# A nanobody against the helices and loop of a Meiothermus DUF86 protein

The starting design was a nanobody (VHH) that lay with its CDR2 across helices of the target, a DUF86 domain-containing protein from Meiothermus.

Target: MRHPTPPNPHLQKRVYLEQMQEAARRVLRYTAGMKLADFAADLRTQDAVRHNLHRLGTMAAAMHPSLREELPELDWRSILDLPDLVSHLHFGIQDEILWDLIRRTLPYWLVVLEEALEQSV

Starting nanobody: QVQLVESGGGLVQPGGSLRLSCAASGFTLRRYDMIWVRQAPGKGPEWIAFIILSYSFLRDDSTKGRFTISRDNAKNTLYLQMTSLKPEDTALYYCARINRSTGTIDYRGPGTQVTVSS

In silico complex, binder last:
Amino acid sequence: MRHPTPPNPHLQKRVYLEQMQEAARRVLRYTAGMKLADFAADLRTQDAVRHNLHRLGTMAAAMHPSLREELPELDWRSILDLPDLVSHLHFGIQDEILWDLIRRTLPYWLVVLEEALEQSV
Amino acid sequence: QVQLVESGGGLVQPGGSLRLSCAASGFTLRRYDMIWVRQAPGKGPEWIAFIILSYSFLRDDSTKGRFTISRDNAKNTLYLQMTSLKPEDTALYYCARINRSTGTIDYRGPGTQVTVSS
Repeated sequence: MRHPTPPNPHLQKRVYLEQMQEAARRVLRYTAGMKLADFAADLRTQDAVRHNLHRLGTMAAAMHPSLREELPELDWRSILDLPDLVSHLHFGIQDEILWDLIRRTLPYWLVVLEEALEQSV
Repeated sequence: QVQLVESGGGLVQPGGSLRLSCAASGFTLRRYDMIWVRQAPGKGPEWIAFIILSYSFLRDDSTKGRFTISRDNAKNTLYLQMTSLKPEDTALYYCARINRSTGTIDYRGPGTQVTVSS
């Protein structure tokens, strides 16, 4: 008989931050070299972006709140809202909102994540 | 009864500032997605700013450096702060509530007129 050992919360913090970092990197990679018009016309890329933004938020939500408090430089409120944001956006404005997030906000979150992961090594 | 009532419009010179208010009653403002829409005479409606959850967004590049959307949950009031106003900003401005399930406006106010003229 086997029982999985509960993960150490400190080890789970790094795993969640790495998943968040990877999701953010994928969004930026998928949209590299695009203009808004290219993004607006590319429903497959929009779907992939929504998926990874949703994953970014769900990984953040899976972290214990006390671990999030250890990294106050990250805008946790906005990140935690991502699953609801991408699930409730509607045609006609969703591509503009996602584009603004990709261009204006996500790169700053990625810098914070990368610095946090370098320091915890 | 759901009601939205805008105020703060008026006649202003180019370069001036206005703060538009949208007082909500019959619902809790912080629980809904809200937008500001403007409509100039003879033109279609143009959404210009919205708050969805913790996000705010100014749609038009020409307004991003000049307009700010915010809300005061204690007063149940939505705001549009406008600065550096130009004649092309002349329009009827109204706030609206979005039905999150359909993405359409379910309630709007009567609007407040903004006229930018020297």

Numbering runs sequentially along each chain and follows no antibody scheme. In CDR2, Ile52, Leu53 and Ser54 covered target Arg77, Asp81, Asp84 and Leu85, while Tyr55, Phe57 and Arg59 met the target's stretch from Glu96 to Leu101. From the framework, Trp47 rested on target Ile93 and Lys64 paired with target Asp100. In CDR3, Arg100 reached His88 of a target loop that continues through Phe91.

All structures and outcomes here were computed, and none was confirmed by experiment. Each mutant was made from, and compared with, the best design so far, called the reference.

## The CDR3 tip and the helical face

The CDR3 mutations Thr102His and Gly103Thr were together predicted to stabilize the complex. Thr102 had lacked a steady partner, whereas His102 lay against target His88, which binder Arg100 released. Position 103 merely traded a glancing touch on target His90 for one on Phe91. The histidine pairing may have helped, but neither mutation was tested alone. Both were carried forward.

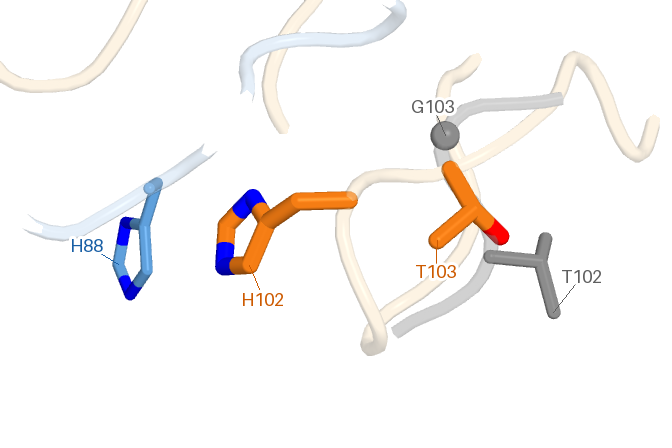
Thr102His and Gly103Thr near target His88, with the old binder laid onto the new pose, old side chains in gray, new ones in orange and the target in blue. In every panel, a dashed line is a polar contact in that particular model; the description keeps to bonds found in a majority of the models.

Tyr55Met, in CDR2, was predicted to stabilize the complex greatly. The tyrosine had leaned on target Ile97 and Leu101 and hydrogen-bonded to Asp100. Methionine instead met target Ser78 and Leu85, and the pose shifted, bringing binder Trp47 against target Ile93 and Glu96. A flexible, nonpolar chain probably fitted between the helices better than a rigid ring. This mutant became the reference.

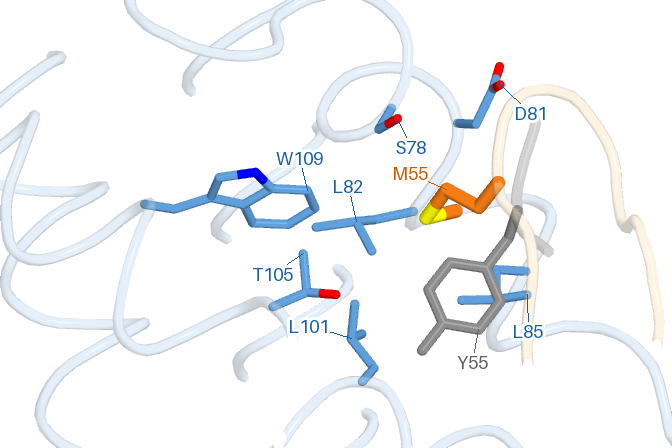
Tyr55Met among target Ser78, Leu82, Leu85, Leu101 and Trp109.

Combining Leu53Ile in CDR2 with Ile105Glu in CDR3 was predicted to destabilize the complex severely, and neither was kept. Ile53 still touched target Asp81 and Asp84, but Glu105 only grazed target Phe91, against which Ile105 had rested. Either the altered branching at 53 or the loss of nonpolar cover for that ring could have been responsible.

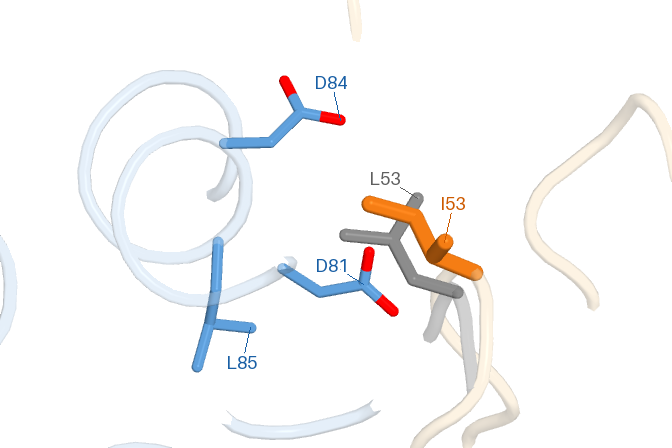
Leu53Ile beside target Asp81, Asp84 and Leu85.

The CDR2 pair Ser56Phe and Phe57Leu brought a large predicted destabilization. In the reference, the Ser56 backbone bonded to target Arg104, and Phe57 spanned target Leu85, Ile97 and Asp100. The mutant could not be placed reliably, so crowding at 56 and loss of the ring at 57 remained conjectures. The reference stood.

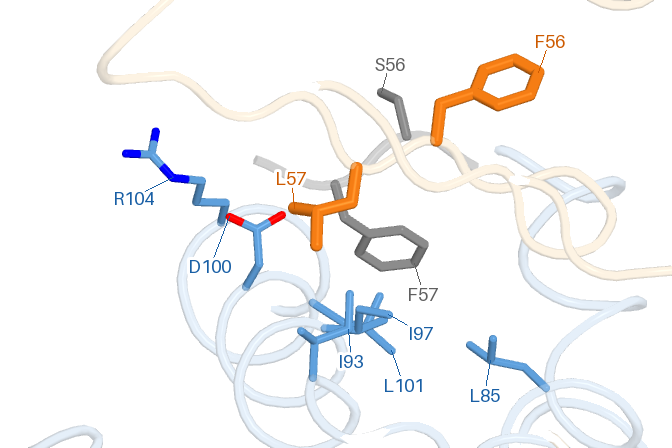
Ser56Phe and Phe57Leu with target Leu85, Ile97, Asp100 and Arg104.

Leu58Arg, further along CDR2, was predicted to destabilize the complex and was dropped. The backbone hydrogen bond to target Asp100 survived, but a positive side chain now lay against target Arg104, where leucine had been neutral. Repulsion probably outweighed a new salt bridge between binder Asp60 and that same arginine.

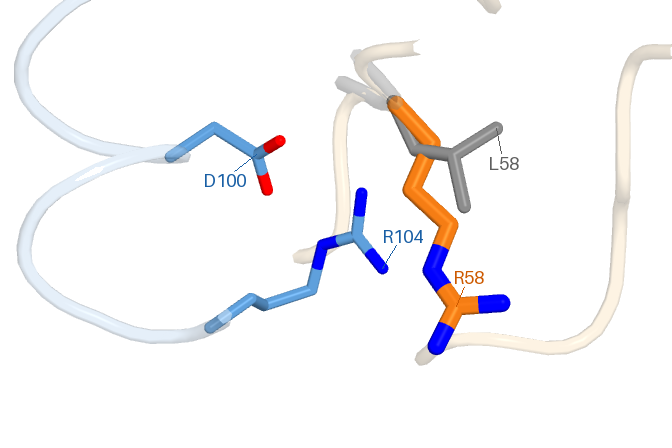
Leu58Arg next to target Asp100 and Arg104.

## Around target Phe91 and Arg104

Ile98Val and Thr103Glu, both in CDR3, were predicted to stabilize the complex. Val98 settled against target Phe91, whereas Ile98 had made no steady contact. Thr103 had only brushed the target loop, but Glu103 lay along its His88 and Leu89 and hydrogen-bonded to the backbone of Leu89 and His90, a natural role for a carboxylate. Binder Arg100 also gained a salt bridge with target Asp84, while binder His102 left target His88. A closer fit to the loop plausibly explained the gain, and both mutations entered the reference.

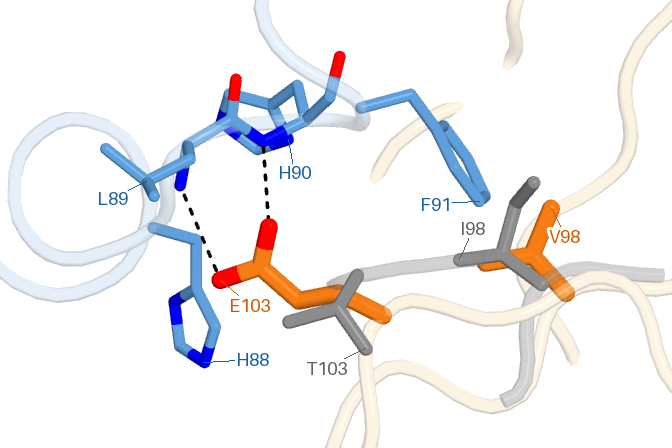
Ile98Val and Thr103Glu at target His88, Leu89, His90 and Phe91.

Phe50Ala, in CDR2, left predicted stability about the same and was not adopted. The ring had touched target Phe91, Ile93 and Ile97, and alanine held on to none of them. Those contacts apparently mattered less than they looked, or a new one between binder Leu53 and target Leu85 compensated.

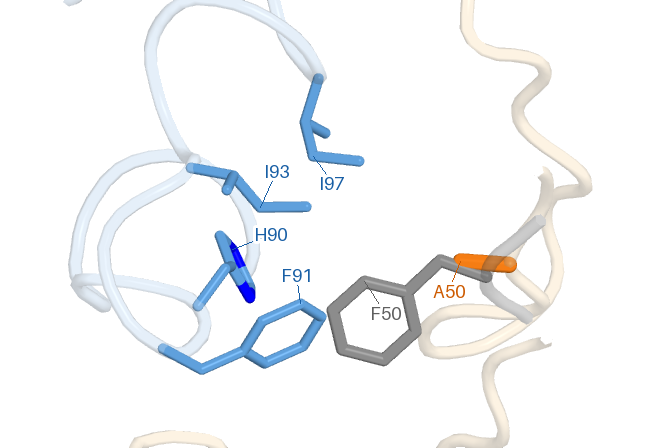
Phe50Ala facing target His90, Phe91, Ile93 and Ile97.

Leu58Ile was predicted neither to stabilize nor to destabilize the complex appreciably, so leucine stayed. Isoleucine preserved both the backbone bond to target Asp100 and the contact with target Arg104. This tolerance supported the idea that charge had been the trouble with arginine here.

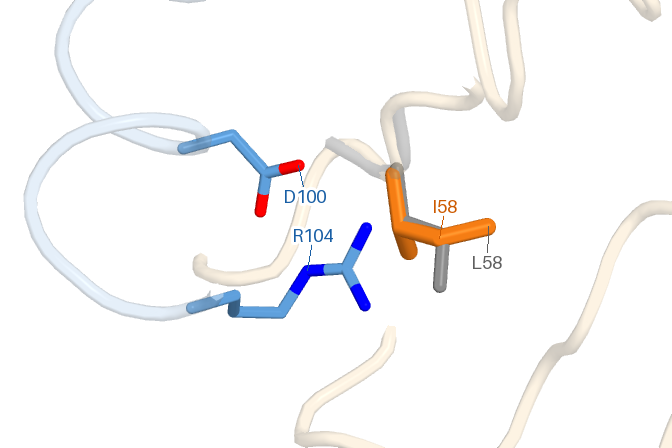
Leu58Ile beside target Asp100 and Arg104.

With Ser56Thr in CDR2 and Thr104Asn in CDR3, predicted stability was essentially unchanged, and the reference was retained. Position 56 bonded to target Arg104 through its backbone, which threonine could do equally well. Binder position 104 only skimmed target Phe91 with either of its polar side chains.

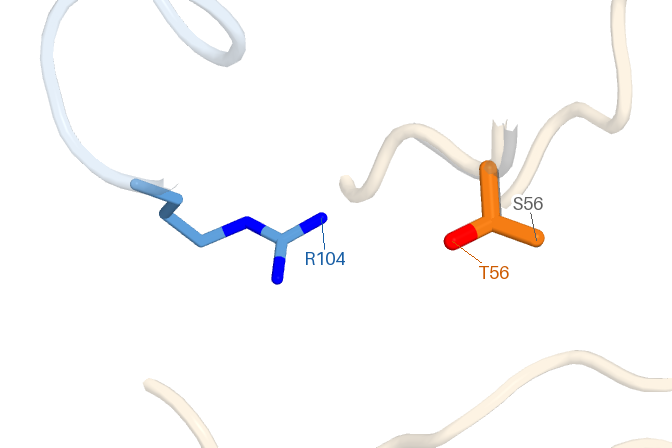
Ser56Thr near target Arg104.

Val98Asp was predicted to destabilize the complex strongly and was discarded. Aspartate still touched target Phe91, but binder Glu103 lost its bond to the backbone of target His90. Pressing a carboxylate against a nonpolar ring strips away water without supplying a polar partner, which was probably the main cost.

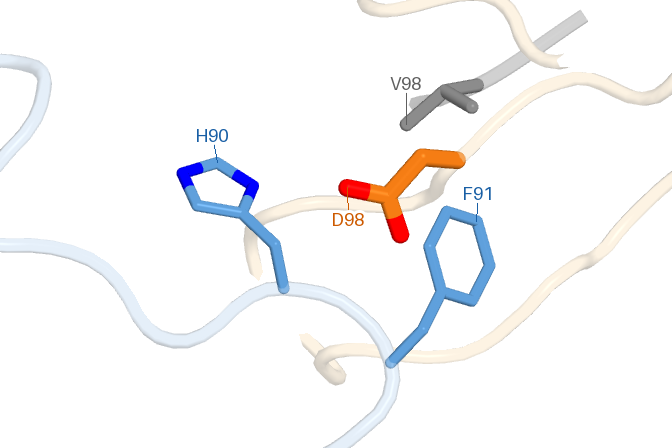
Val98Asp beside target His90 and Phe91.

## CDR2 along the helices and CDR3 beside it

Met55Phe was predicted to destabilize the complex, so methionine remained. In this reference Met55 touched target Ser78, while phenylalanine also reached Leu82, Leu85, Leu101 and Trp109. However, binder Trp47 lost its hold on target Ile93 and Glu96 and moved to Phe91. As with tyrosine, a ring at 55 seemed to seat the rest of the nanobody less well, despite its wider local contact.

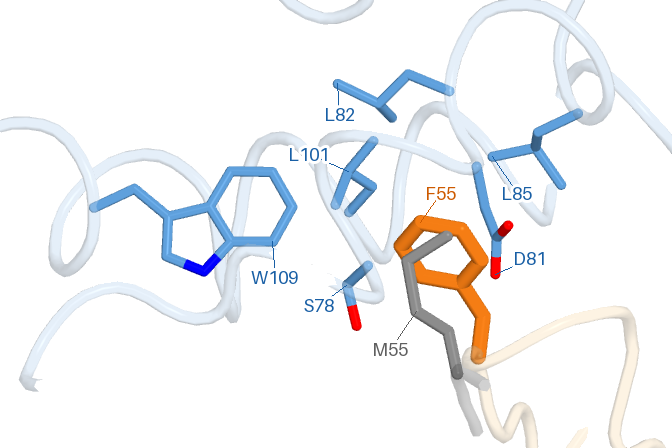
Met55Phe among target Ser78, Leu82, Leu85, Leu101 and Trp109.

For Phe50Tyr with Glu103Gln, the prediction was a large destabilization, and the pair was set aside. Tyr50 kept target Ile93 and Ile97 but lost Phe91, as did binder Val98. Gln103 still hydrogen-bonded to the target loop, in a rearranged pattern. The added hydroxyl may have disturbed a nonpolar patch, though this mutant alone could not separate the two mutations.

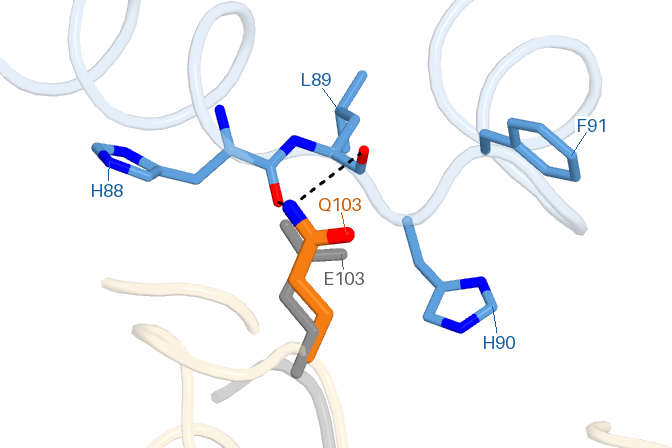
Glu103Gln against the target loop from His88 to Phe91.

Arg30Tyr in CDR1, together with Phe57Asp, was predicted to destabilize the complex greatly and was not kept. No dependable pose emerged. Arg30 had made no steady contact, whereas Phe57 had covered target Leu85, Ile97 and Asp100. Suspicion therefore fell on placing an acid beside nonpolar residues and another acid, without proof.

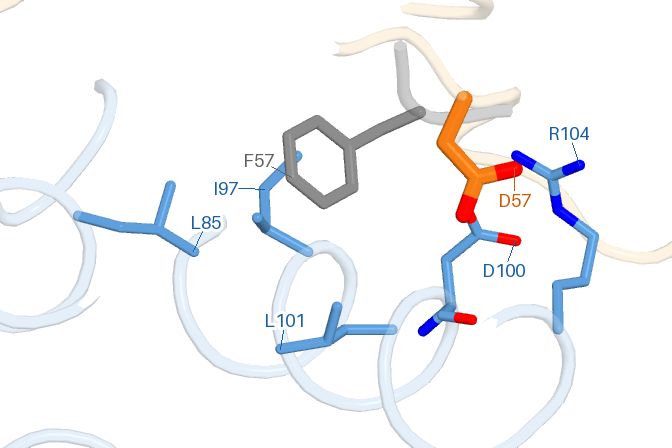
Phe57Asp, laid onto the reference pose, with target Leu85, Ile97, Asp100 and Leu101.

Ser54Gly plus Arg100His gave a large predicted loss of stability and no trustworthy pose, leaving the reference in place. Ser54 had hydrogen-bonded to target Ser78 and Asp81, and Arg100 had paired with target Asp84. Glycine has no hydroxyl, and histidine is shorter than arginine and mostly neutral, so either mutation could have removed a polar anchor.

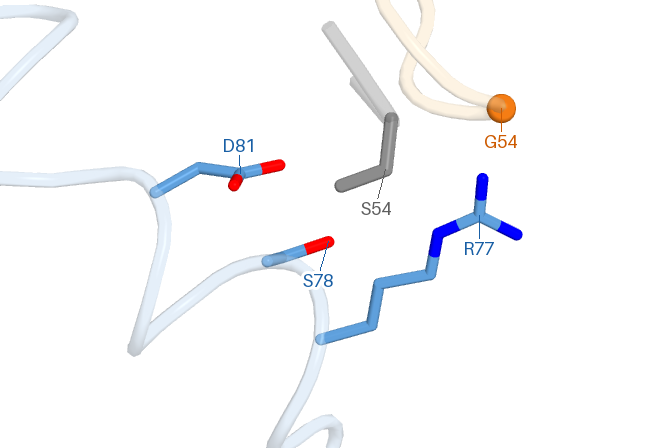
Ser54Gly, laid onto the reference pose, with target Arg77, Ser78 and Asp81.

The neighbouring CDR3 mutations Glu103Trp and Thr104Leu were predicted to destabilize the complex sharply and were rejected. Trp103 touched target Leu89 and bonded to the His88 backbone, but lacked glutamate's bonds to Leu89 and His90. Leu104 found no steady partner, and binder Phe50 and Val98 both left target Phe91. The added bulk may have pushed the target loop out of reach.

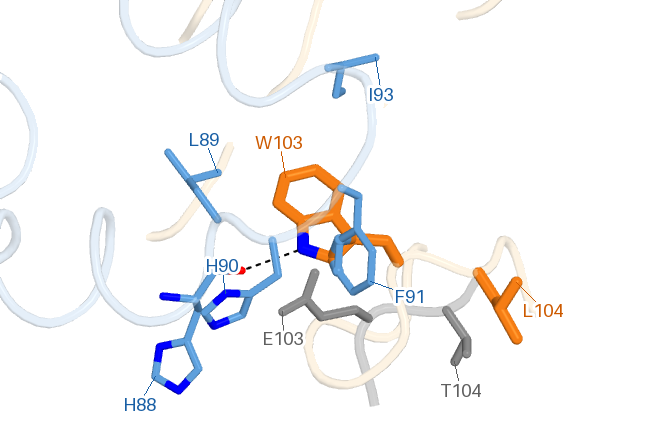
Glu103Trp and Thr104Leu with target His88 through Phe91 and Ile93.

Pairing Phe50Tyr with Ser54Gly was predicted to leave the complex far less stable, so neither went forward. Here Tyr50 retained target Phe91, Ile93 and Ile97, while Gly54 gave up serine's contacts with target Arg77, Ser78 and Asp81. The visible loss was at 54, although a cost from the tyrosine could not be excluded.

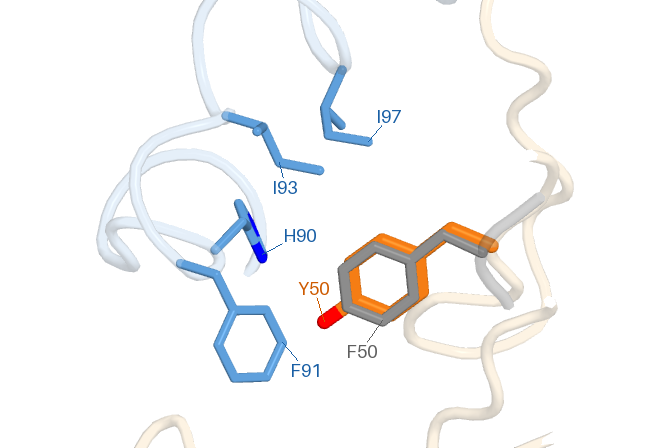
Phe50Tyr facing target His90, Phe91, Ile93 and Ile97.

## The target's acidic residues and loop backbone

Ser56Asp and Arg59Tyr, in CDR2, were predicted to destabilize the complex heavily and were dropped. Ser56 had bonded through its backbone to target Arg104, and Arg59 had formed a salt bridge with target Glu96, which tyrosine cannot do. A more negative CDR2 may have suited this acidic face poorly, but the mutant's pose was too uncertain to tell.

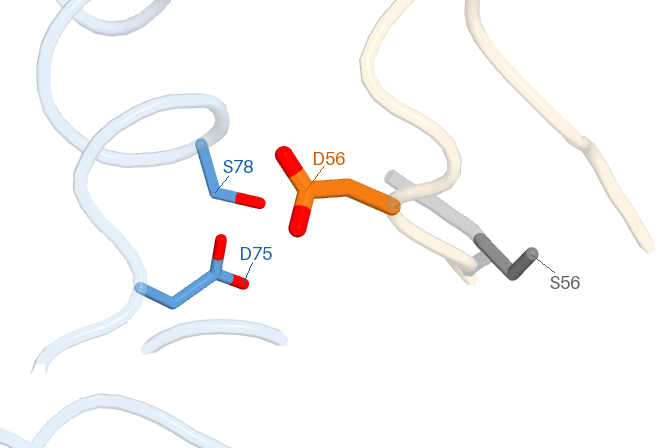
Ser56Asp, laid onto the reference pose, with target Asp75 and Ser78.

Glu103Gln alone made no appreciable difference to predicted stability, and glutamate was retained. Glutamine kept the bonds to the backbone of target Leu89 and His90, suggesting that reach and hydrogen bonding mattered more than charge. This also implicated Phe50Tyr, by itself or in combination, in the earlier mutant that carried both.

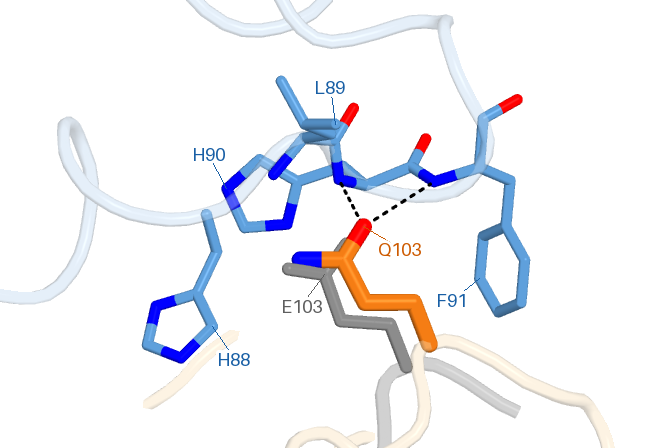
Glu103Gln beside target His88, Leu89, His90 and Phe91.

On its own, Leu53Ile was predicted to destabilize the complex severely, and leucine stayed. Both isomers touched target Asp81 and Asp84, but with isoleucine, binder Ser54 lost its backbone bond to Asp81. Branching close to the main chain may have distorted this part of CDR2. The mutation could thus account for the earlier loss with Ile105Glu, whose own effect remained unknown.

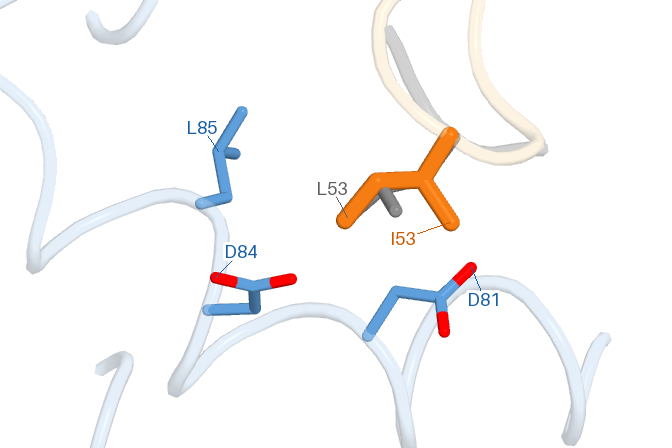
Leu53Ile against target Asp81, Asp84 and Leu85.

## The whole interface

The best design in the series carried Tyr55Met, Ile98Val, Thr102His and Gly103Glu, the last by way of threonine. Its complex was modelled with confidence and predicted to be far more stable than the starting one.

Final nanobody: QVQLVESGGGLVQPGGSLRLSCAASGFTLRRYDMIWVRQAPGKGPEWIAFIILSMSFLRDDSTKGRFTISRDNAKNTLYLQMTSLKPEDTALYYCARVNRSHETIDYRGPGTQVTVSS

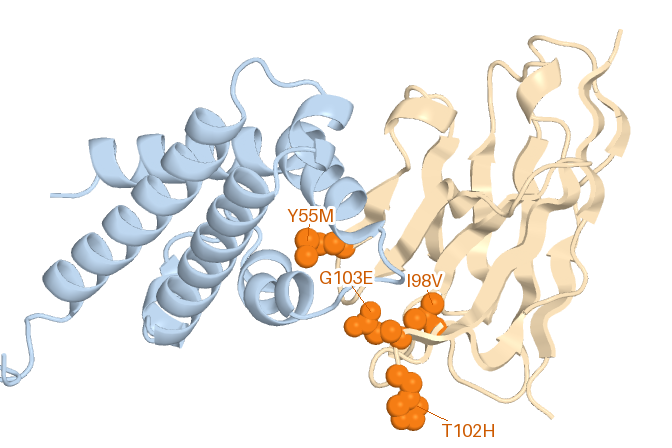
The final complex, with the target in pale blue, the binder in pale orange and side chains that differ from the start as orange spheres.

On the target's helices, the predictions favored a closely fitted CDR2, with flexible methionine over an aromatic ring at 55 and leucine over isoleucine at 53. Paired mutations argued, less directly, for keeping Ser54 at target Ser78 and Asp81, Phe57 over target Leu85 and Ile97, and binder Arg59 and Arg100 opposite target Glu96 and Asp84. At the target's loop, they favored a small nonpolar residue at binder position 98 against Phe91, and glutamate or glutamine at 103 to hydrogen-bond with the backbone.

The predictions tolerated alanine at binder position 50 and conservative changes at 56, 58 and 104. They disfavored an acid at 98 and a positive charge at 58 beside target Arg104, and, on evidence from pairs only, tyrosine at 50, bulky residues at 103 and 104, and new acids in CDR2.